User: The target is a VapC toxin family PIN domain ribonuclease from an Acidobacteriota bacterium: MKIYVLDASAVFIFLQKKPGAAKVNDLLKQAMDEHAQLLMSAINYAEVYGKIAREHGVDRARVTMNAVGSLPINILDATLRRCVQAADIKNQYKLYYADSFAAALAMEHKATLVTSDSDFRKLGHSSPVLWLKS
The starting minibinder is: NEEEEKEERMVRQLRKLVMAFLELRAEAYEAEEAGDEEGAEKLEKLAEQILDLIIDLFQIIVRRRRRRQ

The predicted pose of the binder on its target:
């Protein structure tokens, strides 16, 4: 069973039906059938909430995050150990704060990172990435 | 017990709605790829209606769990 980590961009692509959404939809179907496991850092979950709250208001954000909560995505806490791991990844690859949590979580689980954020090219070949858009 | 069985039934119903939602969106993507934009739009509207039911049922389950704690 393959393990995938979704970052905020992957979730936005799915929610907004942008190019790449079909691939995220397929991964979600695989997770419903227990053929894949989908993970997301609580930090990236908070990114999705925060952007929607800023652009559309808190009520819309809460409704949207309820929808996300109903999907087969395991939201994993930013424990102290994960924060330290993310800090190491941030320094090593020069990623932004939230991106480092997604990358670190992917390395923790030997998972494929699912993203459209080109900044993750900084990982090189160190971690597999499923690119939602070129 | 009876309360746990009711919750399990609601969770099974939620799973069915989530599957139907994902399947309808998959069909909409296929229709769009085939050039049937009108069909894709109708399938997306159906998927959105199911998503509304998903959100409502999910909130019922969450509220029920809070009352039991």
């Amino acid at each position: 069973m393959k393990i995938y980590v979704l970052d905020a961009s992957a979730v936005f692509i799915f929610l907004q039906k942008k190019p790449g959404a079909a691939k995220v939809n397929d991964l979600l179907k695989q997770a419903m059938d227990e053929h894949a496991q989908l993970l997301m850092s609580a930090i990236n979950y908070a990114e999705v909430y925060g952007k929607i709250a800023r652009e559309h208001g808190v009520d819309r954000a809460r409704v949207t995050m309820n929808a996300v909560g109903s999907l087969p995505i395991n939201i994993l806490d930013a424990t102290l150990r994960r924060c330290v791991q993310a800090a190491d990844i941030k320094n090593q690859y020069k990623l932004y704060y939230a991106d480092s949590f997604a990358a670190a979580l992917a390395m923790e689980h030997k998972a494929t990172l699912v993203t459209s954020d080109s900044d993750f090219r900084k990982l090189g070949h160190s971690s597999p990435v499923l690119w939602l858009k070129s | 017990n009876e309360e746990e069985e009711k919750e399990e039934r609601m969770v099974r119903q939620l799973r069915k709605l989530v599957m139907a939602f994902l399947e309808l969106r998959a069909e909409a993507y296929e229709a769009e790829e085939a050039g049937d934009e009108e069909g894709a739009e109708k399938l997306e509207k159906l998927a959105e209606q199911i998503l509304d039911l998903i959100i409502d049922l999910f909130q019922i389950i969450v509220r029920r769990r809070r009352r039991r704690q």
How does it sit?

Reply: All structures and binding changes here are computed predictions, not measurements. The binder lays two helices against a mostly helical surface. On the first, binder R15, V18 and M19 gather around target M32, while F21 and L22 meet target F14. Binder R25 also reaches target F14 and K17, E23 pairs with target K29, and Y29 covers target A21, A22 and N25.

On the second, binder E44 and E48 form salt bridges with target K17, I55 rests against target V63 and A67, and F58 lies across target N66, G69 and S70.

User: What happens to affinity when E30A/F58Y goes into the binder?

Reply: Predicted affinity holds steady, so the starting design remains the incumbent, the best so far. Binder position 30 has no lasting target contact either way. Y58 covers target N66, G69 and S70 as phenylalanine does, suggesting this polar patch has room for a hydroxyl.

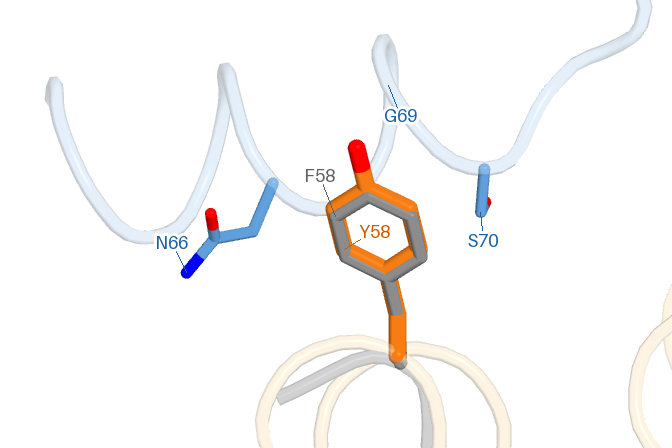
F58Y beside target N66, G69 and S70, with the old side chain gray, the new one orange and target residues blue. Here and below, any dashes link polar atoms that lie close in one sampled model; the discussion ignores those that don't recur across predictions.

User: How does E44D/L46A/Q59M change affinity?

Reply: The prediction leaves it about unchanged, and the incumbent stays. The shorter binder D44 only grazes target K17, giving up a salt bridge, while M59 makes fuller contact with target N66 than glutamine does. Binder position 46 is off the interface. The effects may be small, or may cancel.

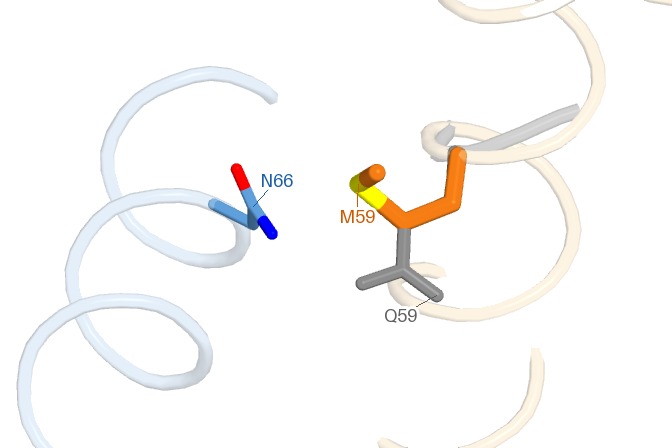
Q59M beside target N66.

User: Is L22A/Y29F/E48D neutral for binding?

Reply: No, it is predicted to be very detrimental, with no reliable placement of the binder. In the incumbent, L22 nestles among target F14, L28 and K29, and alanine would plausibly leave a hollow there. However, binder Y29 also loses its hydroxyl and the acid facing target K17 shortens, so blame is uncertain.

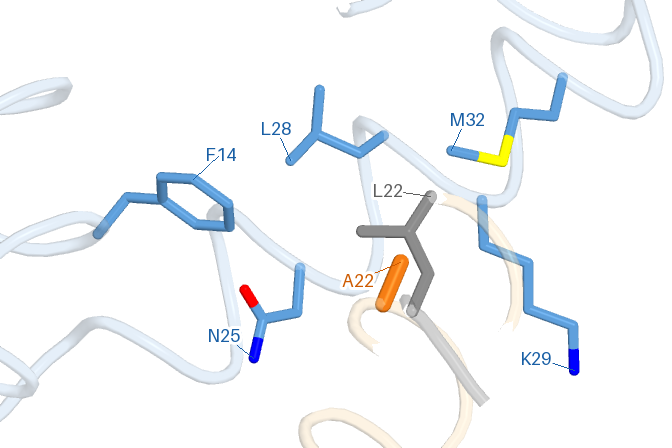
L22A with target F14, N25, L28, K29 and M32.

User: I'm worried E48Q/F58M/Q59F might wreck binding. Should I be?

Reply: No, predicted binding stays about level, and the incumbent stands. Binder Q48 lets go of target K17, M58 keeps only target S70, and F59 merely brushes target N66, while binder V18 gains contact with target S70. The salt bridge from position 48 looks dispensable here.

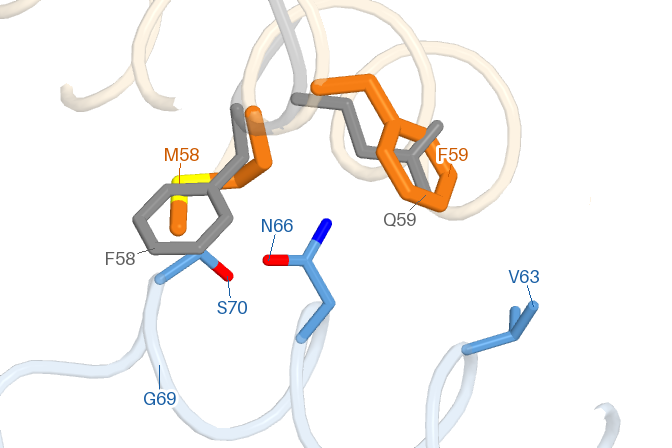
F58M/Q59F with target V63, N66, G69 and S70.

User: What does R15H/F21W/I55V do to affinity?

Reply: Predicted affinity falls sharply, and no trustworthy pose emerges. Histidine may be too short for binder R15's hydrogen bond to the target M32 backbone, tryptophan may crowd target F14, and valine offers less surface to target V63 and A67. Any of these could contribute.

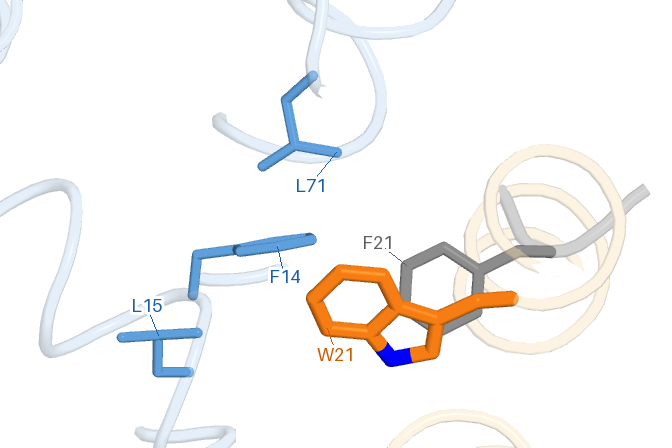
F21W with target F14, L15 and L71.

User: How does L22I/E44W/F58Y affect affinity?

Reply: It is expected to lower it greatly. Binder I22 keeps its backbone hydrogen bond to target N25 and gains target M32, but loses target F14. Binder W44 leans on target K17 without a salt bridge, and Y58 loses target G69. Since F58Y is tolerated earlier, the branched isoleucine or the bulky, uncharged tryptophan is more suspect.

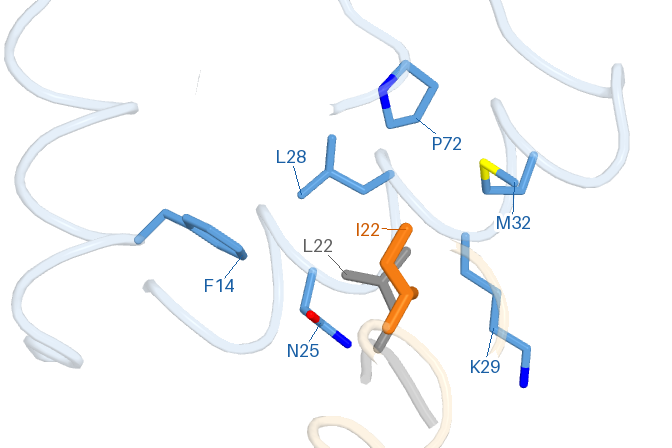
L22I with target F14, N25, L28, K29, M32 and P72.

User: Is A28Q/E44D/F58Y a neutral change?

Reply: No, it is predicted to be beneficial, and this variant becomes the incumbent. Binder Q28 just reaches target K17, where alanine has no steady contact. D44 keeps the salt bridge to that lysine, and Y58 keeps the phenylalanine's contacts. Meanwhile binder R25 leaves target F14 and sits near the like charge of target K17. These contacts don't readily explain the gain, and no swap is isolated.

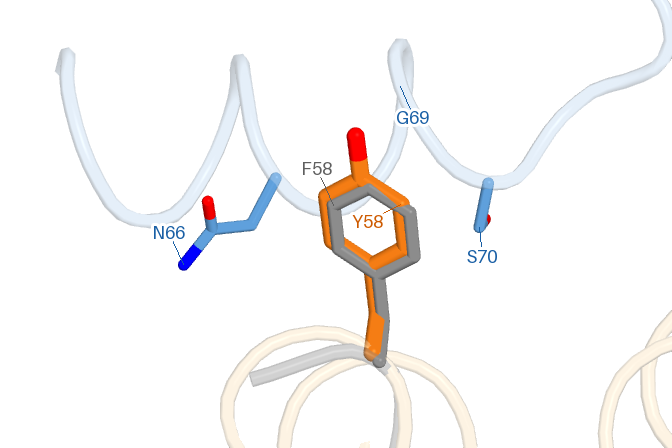
F58Y with target N66, G69 and S70.

User: Should I worry about R15Y/Y29W/I55Y?

Reply: Yes, binding is predicted to worsen greatly, and the binder docks differently. Its Y15 touches target M32, L71 and P72 but lacks arginine's hydrogen bond. W29 abandons target A21, A22 and N25 for Q16, I52, R60 and T64, and binder Y55 has no lasting contact. The larger rings may not fit the original arrangement.

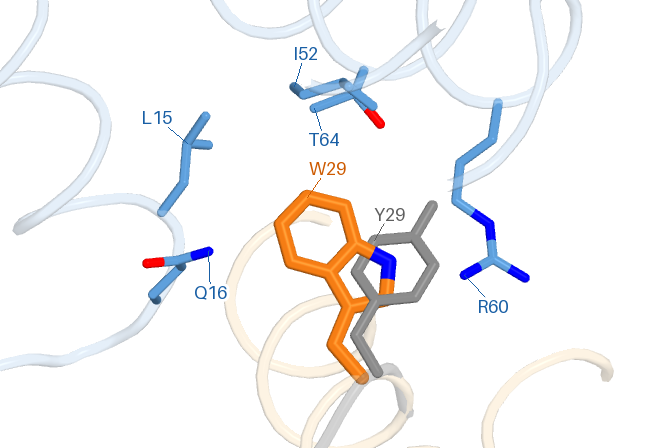
Y29W with target L15, Q16, I52, R60 and T64, the old binder overlaid on the new pose.

User: What happens to affinity with V18T/F21W/Q59N?

Reply: It drops steeply in the prediction. Binder T18 still meets target M32, W21 adds target L71 to F14, and N59 gains a hydrogen bond to target N66, so the contacts don't explain the loss. Threonine's hydroxyl may suit a greasy spot poorly, and F21W now appears in two poor variants, though never alone.

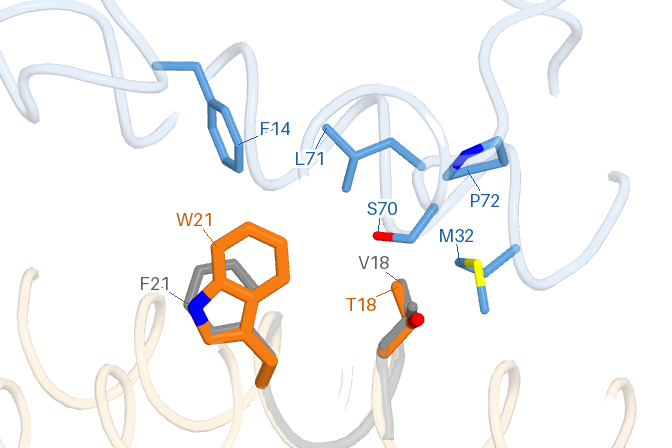
V18T/F21W with target F14, M32, S70, L71 and P72.

User: How does Y29H/D44E/E48R change things?

Reply: Modelled affinity is far lower, and the pose shifts. Binder H29 moves from target A21, A22 and N25 to Q16, while binder positions 44 and 48 both lose their salt bridges to target K17. Arginine could repel that lysine, and the smaller, more polar histidine may cover the alanines poorly.

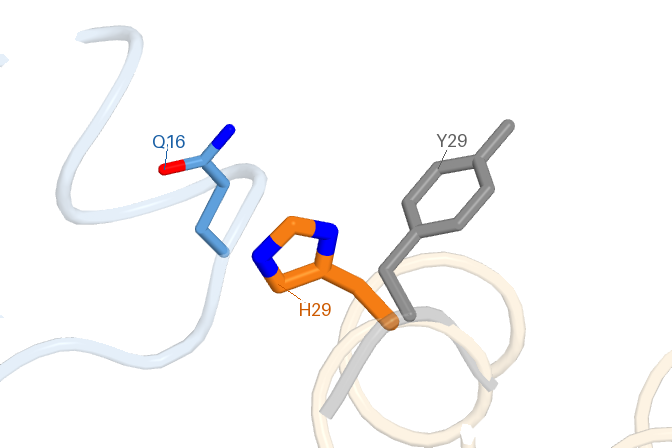
Y29H with target Q16, the old binder overlaid on the new pose.

User: Is E23D/D44E/Q59Y neutral?

Reply: No, it is computed to be strongly detrimental. Yet binder D23 forms a salt bridge with target K29, which E23 only skims in this incumbent. Binder E44 still pairs with target K17, and Y59 grazes target N66 as glutamine does. The contacts leave this loss unexplained.

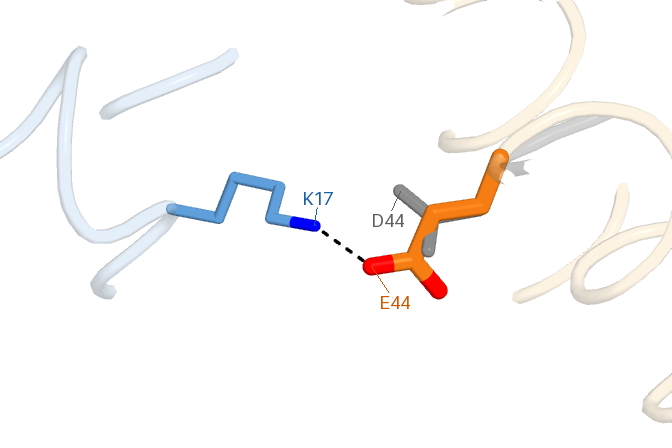
D44E beside target K17.

User: Could M19R/I54M wreck binding?

Reply: No, it is predicted to enhance it, making this the new incumbent. Binder R19 keeps methionine's contact with target M32, adds a hydrogen bond to its backbone and forms a salt bridge with target D33. Arginine suits such a spot, with a greasy stem and a charged tip. Binder M54 settles against target S70, which isoleucine hardly reaches, and binder L14 joins it. Either swap, or both, could supply the gain.

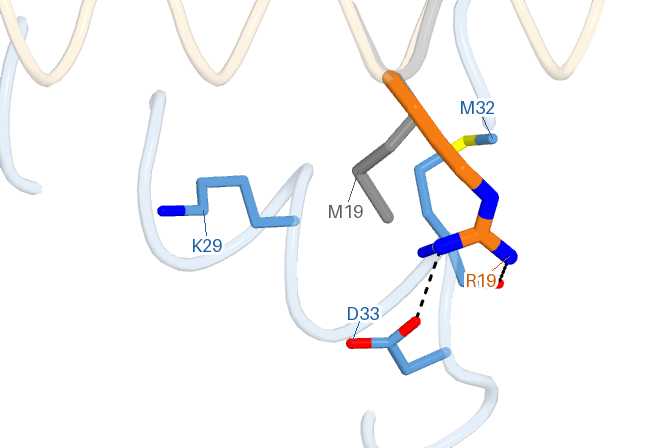
M19R with target K29, M32 and D33.

User: What happens to affinity when R25T/Y58S is introduced?

Reply: Predicted affinity falls, so the incumbent stays. Binder T25 moves from target K17 to N25, and S58 trades the ring's coverage of target N66, G69 and S70 for a hydrogen bond to N66. Binder M54 loses target S70, and E48 its salt bridge. Lost surface may outweigh the relief of charge repulsion and some new contacts nearby.

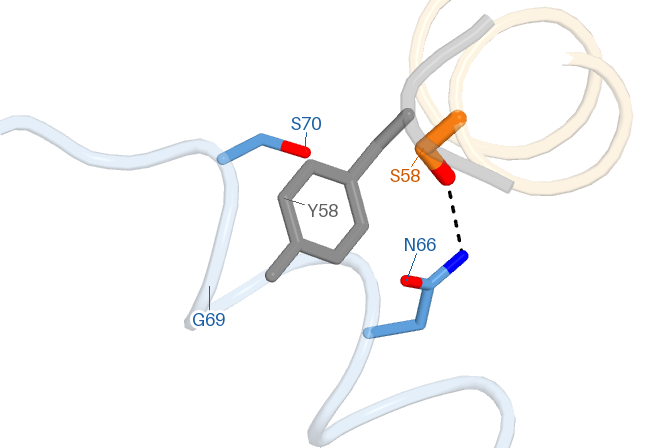
Y58S with target N66, G69 and S70.

User: How does E23A/Y29F alter affinity?

Reply: The prediction is much the same, and neither swap is kept. Binder A23 gives up the salt bridge to target K29, while F29 still covers target A21 and A22, exchanging K17 for N25. Neither that bridge nor the hydroxyl seems essential, which makes L22A the likelier culprit in L22A/Y29F/E48D.

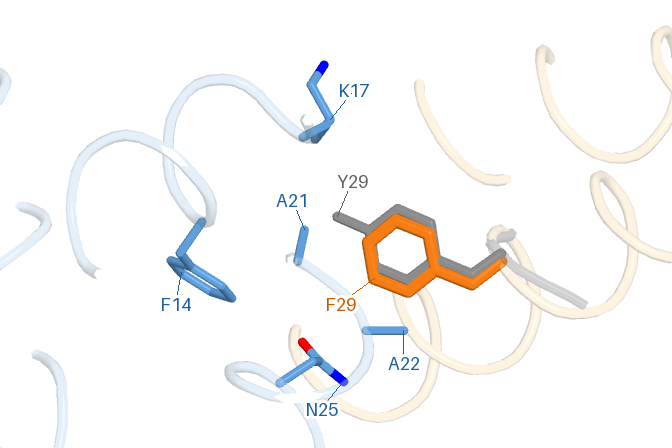
Y29F with target F14, K17, A21, A22 and N25.

User: Is E48D/Q59V neutral for binding?

Reply: Yes, it is predicted to be about neutral, leaving the incumbent in place. Binder D48 no longer reaches target K17, and V59 contacts target N66 as glutamine does. With binder D44 available to the lysine, a second acid may add little.

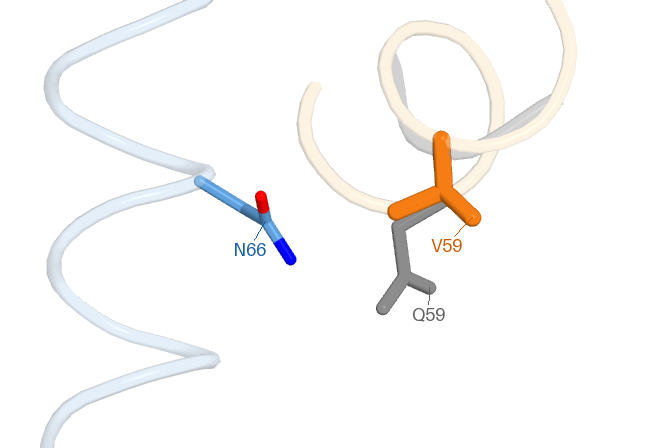
Q59V beside target N66.

User: I'm worried about Q28E/Q59Y. Should I be?

Reply: No, modelled binding hardly moves, and the incumbent stays. Binder E28 turns a glancing contact with target K17 into a salt bridge, but binder E48 loses its own, so the lysine apparently just changes partners. Binder Y59 has lighter contact with target N66 than glutamine.

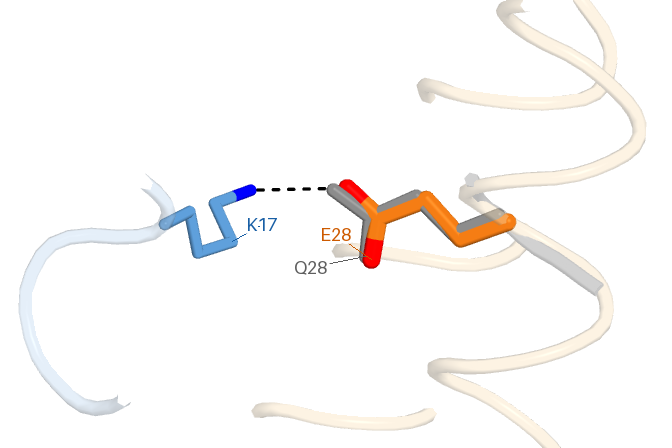
Q28E beside target K17.

User: What does V18A/E23S/L51F do to affinity?

Reply: Affinity is predicted to fall. Binder A18 still touches target M32 with a smaller side chain, and S23 loses the salt bridge to target K29. Binder F51 presses against target L15 and A67, where leucine only brushes A67. Since E23A is tolerated, lost bulk at 18 or crowding at 51 seems the likelier cause.

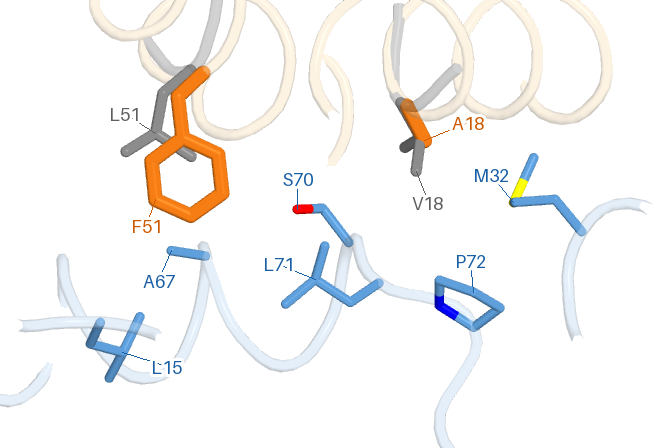
V18A/L51F with target L15, M32, A67, S70, L71 and P72.

User: Which design is best overall?

Reply: The incumbent carrying M19R/A28Q/E44D/I54M/F58Y, with a confidently modelled interface and far better predicted binding than the start: NEEEEKEERMVRQLRKLVRAFLELRAEQYEAEEAGDEEGAEKLDKLAEQILDLMIDLYQIIVRRRRRRQ

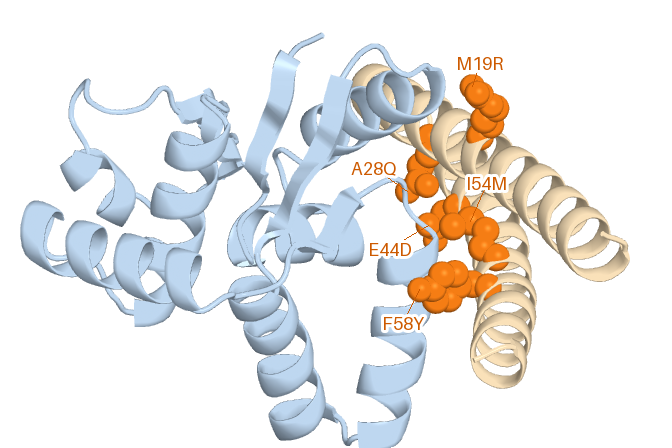
The whole final complex, target pale blue and binder pale orange, with side chains that differ from the start as orange spheres.

User: What does this target want from a binder?

Reply: The predictions favor a closely fitted nonpolar core: binder V18 against target M32, F21 and L22 against target F14, and I55 against target V63 and A67. Around it, they favor arginines at binder 15 and 19 for the target M32 backbone, with R19 also reaching target D33. They also favor tyrosine or phenylalanine at binder 29 over target A21 and A22, methionine at 54 against target S70, and a sizeable side chain such as tyrosine at 58.

An acid near target K17, such as binder D44, looks useful, but extra acids appear to add little. Binder 59 accepts varied side chains, and the salt bridges from 23 and 48 can each be spared.

The predictions argue against reshaping the core, tryptophan at binder 21 or 29, arginine at 48, and shrinking 25 and 58 together. Because the swaps come in groups, each single-position preference remains an inference.